# Antibody side chains at the surface of a cupin protein

How can an antibody grip a surface where charged side chains, hydrophobic ones and exposed backbone lie close together? Each needs a different partner to make up for the water it loses on burial. That is the problem posed by a patch of loops and strands on a quercetin dioxygenase-like cupin family protein from Streptosporangiaceae.

Target sequence: MGDEGEPISFLGRRLPAAFELHVVVVAPGGVHAYDGAEWRDAIVLVEHGVIELVYSAGGGRVCETGDVMWLDGLPVRAMRNTRDEPVVLVAVSRRDADRA

Starting antibody Fv: VH: EVQLVESGGGLVQPGGSLRLSCAASGFTFAVFSMNWVRQAPGKGLEWVGEIKSKALGYTTHYAESVKGRFTISRDDSKNSLYLQMNSLKTEDTAVYYCARLVKDTGIRSEENFREDPWGQGTTVTVSS VL: DIVMTQTPLSLSVTPGQPASISCKSSQSLVDEYGINLLNWVLQKPGQSPQRLIYEASNRDSGVPDRFSGSGSGTDFTLKISRVEAEDVGVYYCMQDLNLYTFGQGTKLEIK

The two are predicted to dock like this:
Amino acid sequence: MGDEGEPISFLGRRLPAAFELHVVVVAPGGVHAYDGAEWRDAIVLVEHGVIELVYSAGGGRVCETGDVMWLDGLPVRAMRNTRDEPVVLVAVSRRDADRA
Amino acid sequence: EVQLVESGGGLVQPGGSLRLSCAASGFTFAVFSMNWVRQAPGKGLEWVGEIKSKALGYTTHYAESVKGRFTISRDDSKNSLYLQMNSLKTEDTAVYYCARLVKDTGIRSEENFREDPWGQGTTVTVSS
Amino acid sequence: DIVMTQTPLSLSVTPGQPASISCKSSQSLVDEYGINLLNWVLQKPGQSPQRLIYEASNRDSGVPDRFSGSGSGTDFTLKISRVEAEDVGVYYCMQDLNLYTFGQGTKLEIK
């Protein structure tokens, strides 16, 4: 039985064939422009680092390693890394070739 | 480009100690489990051990042949993997490679997460 | 521990001819999702190892389609449909179901 405080991680684990991973790395000081299609219908994990979700109307939300997110419908315009370490975001979605 | 470079190999007497280093670049080292693999002269590949990422608790595992004598560590701030070898035996003579040995997770967006990079190796000779 | 056994241990092939290497594991390599956790690794002369095949049958990026992997459970095969001079080296199977174990290697030579 594992430690209750052990971080969640999708990298280094096998997933069922029905699922796929989308990985985004945001360099230190970098900004990743938000495209809703990139994150649609996915469970998003902050695998490493700290990322700021920047909202269209201003303001934002800081997400830390181990945070799990559902971004559908949120007014995000960018993901910003203000720290000096890279940020790794992992999105897990169902593999569905019928949806573009 | 993804790159792993080993260093610290050399000639040492049985019972001695040696510390190997592996410098990583071109990928986000902190999120990967890392491995040491060795190859004795004229022999095949032998897995030595692994260290998991921070997210997986930095857990280590070792081949039975080195358990208790070798210690794997990492410094994510320096993108570096280490192998501390104690109580060396002549049977430990080998080229030592660092390697990611990535288990494929169906990653669709970043080719460097599908790569399985190996270093060039560093030679350890244990001889009296 | 999972034991990996390769046959043959040495193979000499005329350029343009096919080659086949067998790998057997002491235990099933099928994981909880039905995936065969068997890899093929090539070490060319004087070079570091490089993975060719993962999950029994998937080619890594840049690996020519003359390489194909097959098999399931405990019995796996690597085939080269038309051997080229650049294919010389030692081929290893490797399981990654429980830690990592390599087979003994199969040396491929050109006659």

Nothing here has been assayed; all structures and effects on binding are a model's predictions. H: and L: mark the antibody's heavy and light chains, and residues without a prefix belong to the target. Numbering is sequential along each chain and follows no antibody scheme. The starting design is the initial running best.

1. Is the H:S109W candidate predicted to be the better binder? No, it is predicted to be worse. In CDR-H3, H:S109 rests against H22 and hydrogen-bonds to both that residue and the backbone of V23. Tryptophan is much larger and lacks the hydroxyl, so it probably suits this polar spot poorly, although the model gives no reliable structure to confirm that.

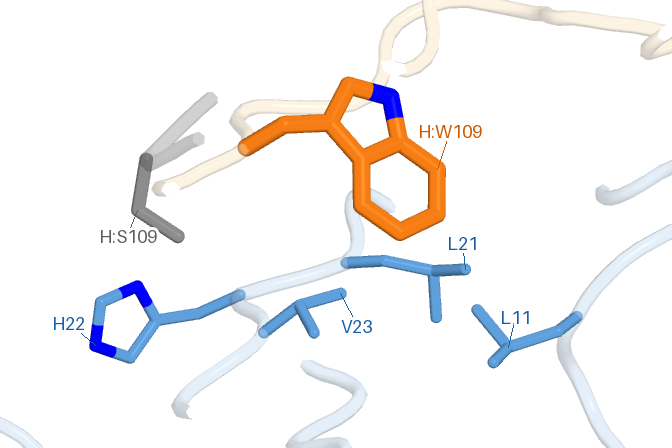
H:S109W near L21, H22 and V23, with the old side chain in gray, the new one in orange and target residues in blue. Here and below, any dashes link polar atoms that lie close in one sampled model; a bond that most other predictions lack is treated as absent in the text.

2. Would the H:V31Y candidate bind more weakly than the running best, or more strongly? More weakly, the model predicts. H:V31 in CDR-H1 nestles among L11, E47, H48 and V88. The tyrosine's placement is uncertain, but a long aromatic side chain may crowd a space that accommodates compact valine.

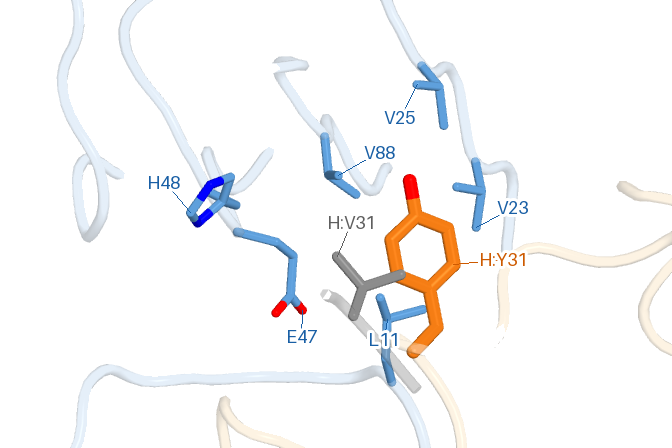
H:V31Y with L11, E47, H48 and V88.

3. Does the L:E55Y candidate bind less well than the running best? Yes, less well by prediction. The carboxylate of L:E55 in CDR-L2 forms a salt bridge with R14. No trustworthy pose emerges for the swap, but neutral tyrosine cannot supply that charge pairing, which is a likely cost.

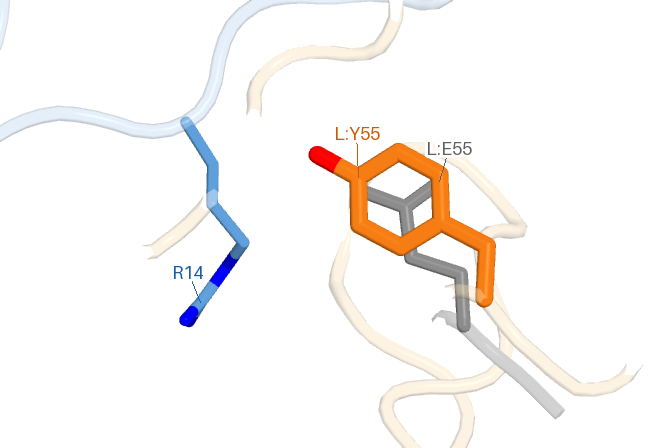
L:E55Y beside R14.

4. In the model, does H:I107F tighten or loosen the complex? It loosens it. H:I107 in CDR-H3 lies against L21 on a target strand. Phenylalanine is also hydrophobic, so the difference may lie in shape, a flat ring replacing a branched chain. The new arrangement is too uncertain to settle the cause.

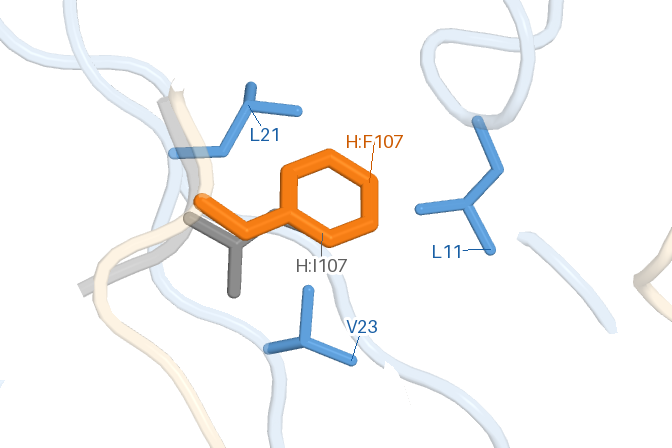
H:I107F with L11, L21 and V23.

5. Would H:R108L leave the antibody binding any differently? Yes, it is expected to bind more weakly. H:R108 in CDR-H3 touches E20 and H22, forms a salt bridge with E20, and shares a backbone hydrogen bond with L21. Leucine could in principle keep the backbone bond but has no charge to offer E20. That explanation rests on chemistry, as the model cannot place this candidate reliably.

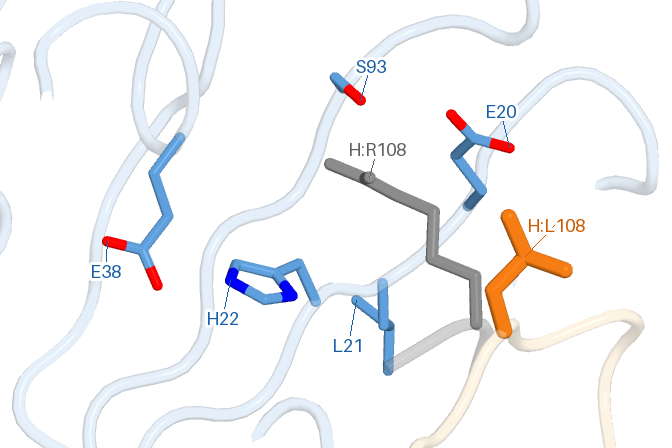
H:R108L with E20, L21 and H22.

6. Would H:L56Y help or hurt the interaction? It is predicted to help greatly. In CDR-H2, H:L56 only grazes E6, S9 and R13. Tyrosine settles against P7 and S9 and hydrogen-bonds to the backbone of L11. A ring tipped with a hydroxyl apparently gives this loop both a packing surface and a polar partner, outweighing the contacts lost between H:T28 and P86 and between H:V31 and E47. This candidate becomes the running best.

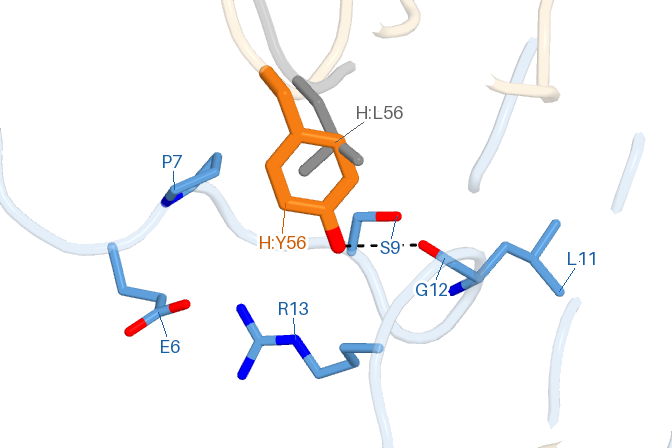
H:L56Y with P7, S9, L11 and R13.

7. Is the L:I35Y candidate predicted to be the better binder? Yes, it is. L:I35 in CDR-L1 has no lasting contact with the target, whereas tyrosine lies against R14 and A17 and hydrogen-bonds to the backbone of L15 and A17. H:T105 also comes into contact with R14. The longer side chain seems to bridge a gap to exposed backbone, and the swap is carried forward.

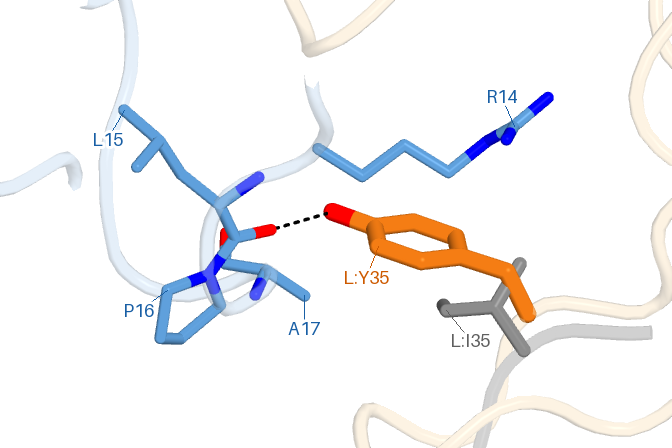
L:I35Y with R14, L15, P16 and A17.

8. Would a candidate with H:S109V and L:Y33M bind more weakly or more strongly? Far more weakly, according to the model. Valine touches V23 but gives up serine's hydrogen bonds to H22 and the V23 backbone. In CDR-L1, methionine keeps tyrosine's contacts with R14, L15 and P16, though nearby L:Y35 stops packing against A17. The missing serine hydroxyl is a plausible cause, consistent with H:S109W, but neither swap is tested alone.

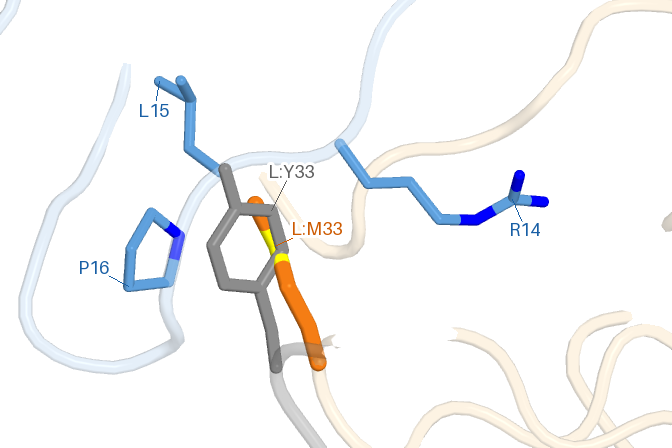
L:Y33M with R14, L15 and P16.

9. Does the L:Y33Q candidate bind less well than the running best? No, it is predicted to bind about as well. Of tyrosine's contacts with R14, L15 and P16, glutamine retains only P16, and H:T105 loses touch with R14. The reduced packing does not explain the even result, unless those contacts contribute little. The running best keeps its tyrosine.

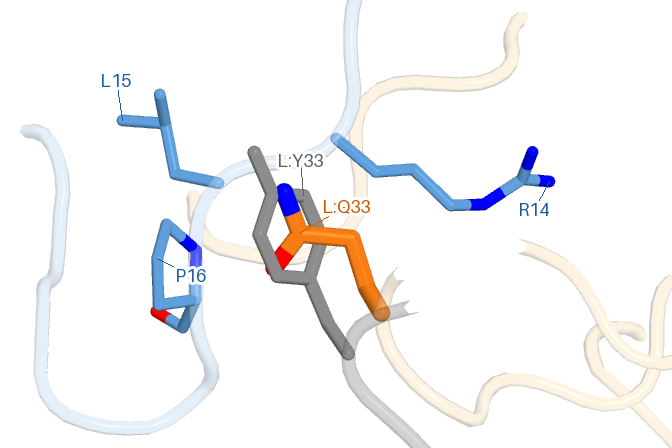
L:Y33Q beside R14, L15 and P16.

10. In the model, does L:Y33F tighten or loosen the complex? Neither to any clear degree. Phenylalanine covers R14, L15 and P16 as tyrosine does, and elsewhere H:T28 picks up a contact with H48. The hydroxyl of L:Y33 appears dispensable, but removing it brings no advantage and the swap is not kept.

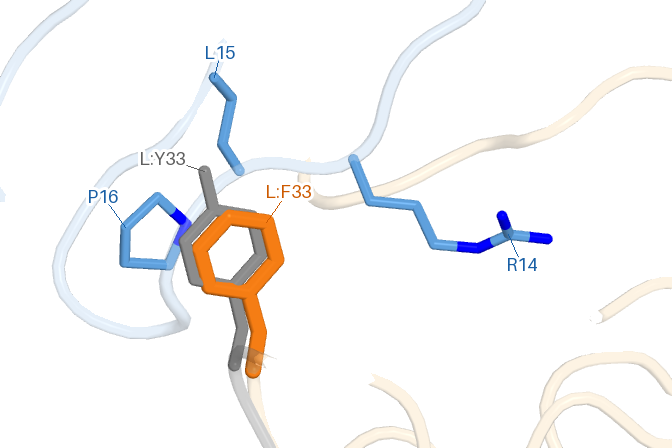
L:Y33F with R14, L15 and P16.

11. Would H:Y56N together with H:I107F change how the antibody binds? Yes, predicted binding is far weaker. Short asparagine only skims S9, L11 and R13, without tyrosine's hydrogen bond to the L11 backbone. Phenylalanine meets L21 and V23, as isoleucine does in this comparison, yet its neighbours suffer: H:S109 loses its bond to H22, H:E110 its contact with V23, and H:F113 its contact with V25. Both swaps may contribute, since H:I107F alone is unfavorable in the starting design.

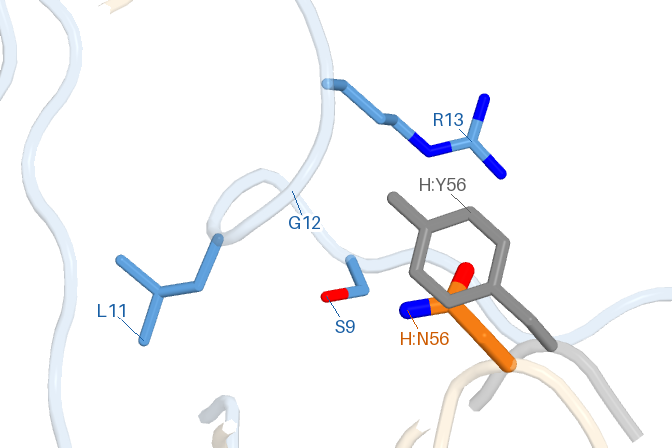
H:Y56N with S9, L11, G12 and R13.

12. Would H:T28V with L:Y33W help or hurt the interaction? Help, the model predicts. In CDR-H1, H:T28 touches V88, while valine, with a methyl in place of the hydroxyl, meets the nonpolar group of V25, P86 and V88. Tryptophan keeps tyrosine's packing along R14, L15 and P16 and adds a hydrogen bond to the R14 backbone, presumably through its ring NH. H:E110 also gains contact with V25. Either swap or both could be responsible, and both enter the running best.

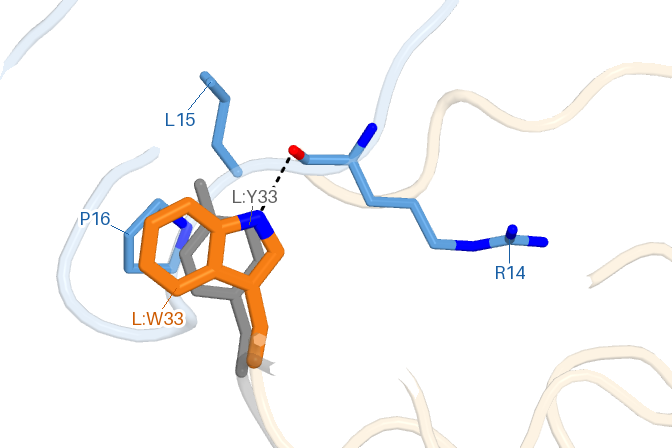
L:Y33W with R14, L15 and P16.

13. Is a candidate with H:Y56L and L:D96W predicted to be the better binder? No, it is predicted to be much worse. Leucine touches G12 in place of tyrosine's packing on P7 and S9 and its bond to L11. In CDR-L3, tryptophan merely brushes R14, where aspartate forms a salt bridge. L:D31 makes a new bridge to R14, but L:W33 loses its backbone bond there and L:Y35 its packing. Candidate 6 already favors tyrosine over leucine, so the separate cost of L:D96W is unknown.

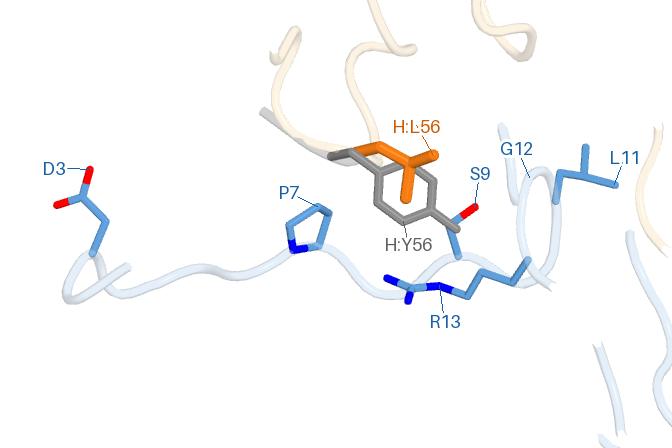
H:Y56L with P7, S9, L11 and G12.

14. Would the H:Y56Q candidate bind more weakly or more strongly than the running best? More weakly, by prediction. Glutamine makes only glancing contact with L11 and G12, losing the packing against P7 and S9 and the hydrogen bond to the L11 backbone. Polarity alone seems insufficient here; tyrosine's rigid ring probably holds its hydroxyl where the loop can use it.

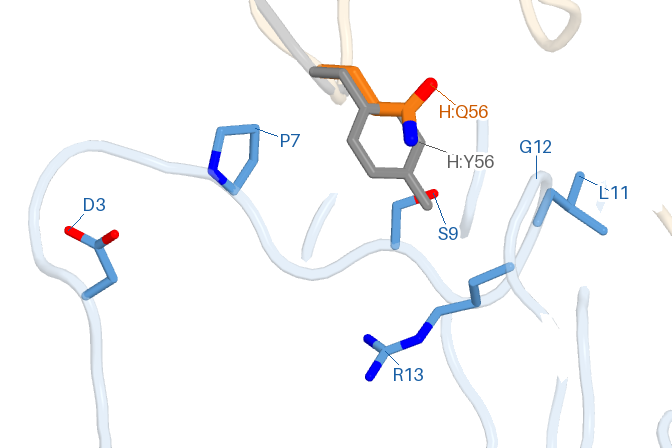
H:Y56Q with P7, S9, L11 and G12.

15. Does the H:A55S candidate bind less well than the running best? No, about as well in the model. H:A55 in CDR-H2 sits at the fringe of the interface, just within reach of P7 and S9. Serine adds only a faint contact with E47, so its hydroxyl probably stays mostly in water. Alanine is retained.

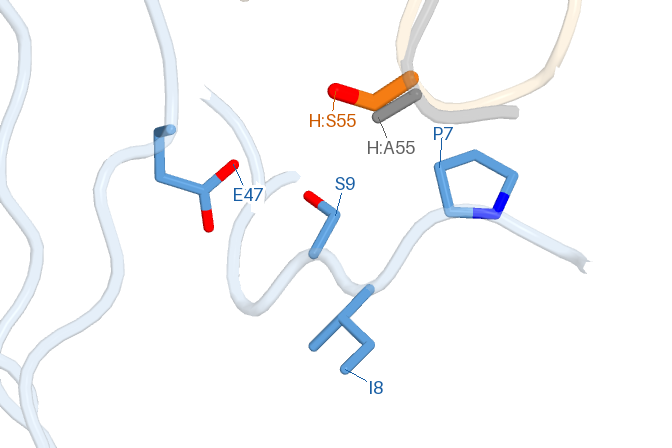
H:A55S with P7, S9 and E47.

16. In the model, do H:G106Y and H:I107P together tighten or loosen the complex? They loosen it. In CDR-H3, H:G106 bonds backbone to backbone with L21. Tyrosine trades that bond for one to the L15 backbone and packs against R14, L15 and L21. Proline replaces isoleucine's packing on L21 with slight contacts to E20, L21 and R95. H:R108 loses its own backbone bond to L21 and its packing on E20, and H:Y56 parts from P7. Removing flexible glycine and adding rigid proline may distort the pairing with the target strand, though their effects cannot be separated.

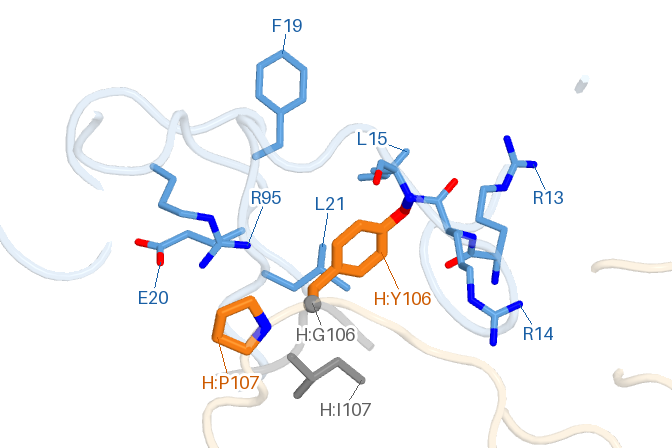
H:G106Y and H:I107P with R14, L15, E20, L21 and R95.

17. Would H:D104S leave the antibody binding any differently? No, predicted binding is essentially the same. H:D104 in CDR-H3 touches L11 and hydrogen-bonds to the G12 backbone. Serine drops the L11 contact but preserves the bond, suggesting that the negative charge matters little here. The swap is not adopted.

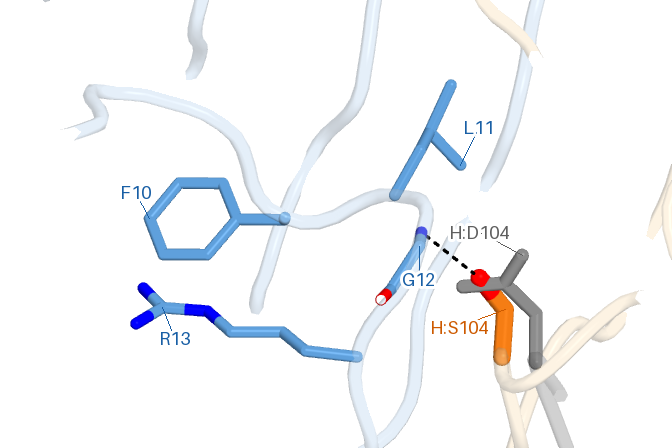
H:D104S with L11, G12 and R13.

The best design overall is candidate 12, which carries H:T28V, H:L56Y, L:Y33W and L:I35Y. It is predicted to bind far better than the start, and its interface is modelled with confidence.

Its sequence: VH: EVQLVESGGGLVQPGGSLRLSCAASGFVFAVFSMNWVRQAPGKGLEWVGEIKSKAYGYTTHYAESVKGRFTISRDDSKNSLYLQMNSLKTEDTAVYYCARLVKDTGIRSEENFREDPWGQGTTVTVSS VL: DIVMTQTPLSLSVTPGQPASISCKSSQSLVDEWGYNLLNWVLQKPGQSPQRLIYEASNRDSGVPDRFSGSGSGTDFTLKISRVEAEDVGVYYCMQDLNLYTFGQGTKLEIK

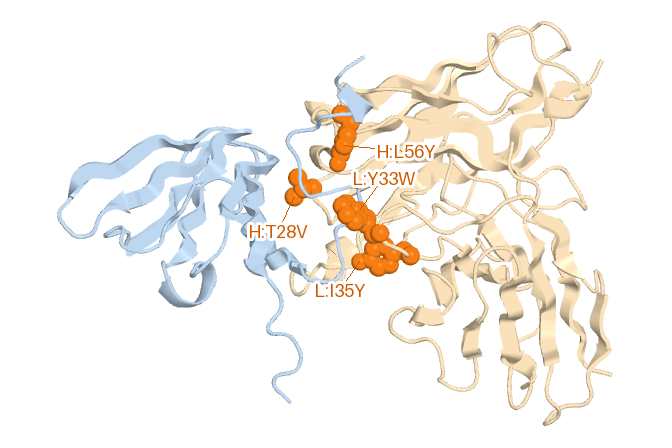
The whole final complex, with the target in pale blue, the antibody in pale orange and side chains that differ from the start as orange spheres.

What does this target want from a binder? Along its loop from P7 to A17, the predictions favor aromatic side chains that both pack and hydrogen-bond to backbone, above all H:Y56 and then L:Y35. R14 is met by the acidic L:E55 and L:D96, with more direct evidence for the glutamate. H:V28 and L:W33 are favored as a pair, although the light-chain position also tolerates glutamine or phenylalanine in place of tyrosine.

Along the strands, the predictions favor a CDR-H3 that pairs with the L21 backbone through H:G106 and H:R108, with branched, hydrophobic H:I107 against L21, the arginine's charge facing E20, and the small hydroxyl side chain of H:S109 at H22 and V23. Compact H:V31 and aromatic H:F113 cover the nonpolar surface around L11 and V88, though the latter is never varied. Serine is tolerated in place of H:A55 or H:D104. The predictions argue against large rings at H:V31, H:I107 or H:S109, smaller nonaromatic replacements for H:Y56, removal of the charges facing R14 and E20, and swaps that disturb the backbone pairing with L21.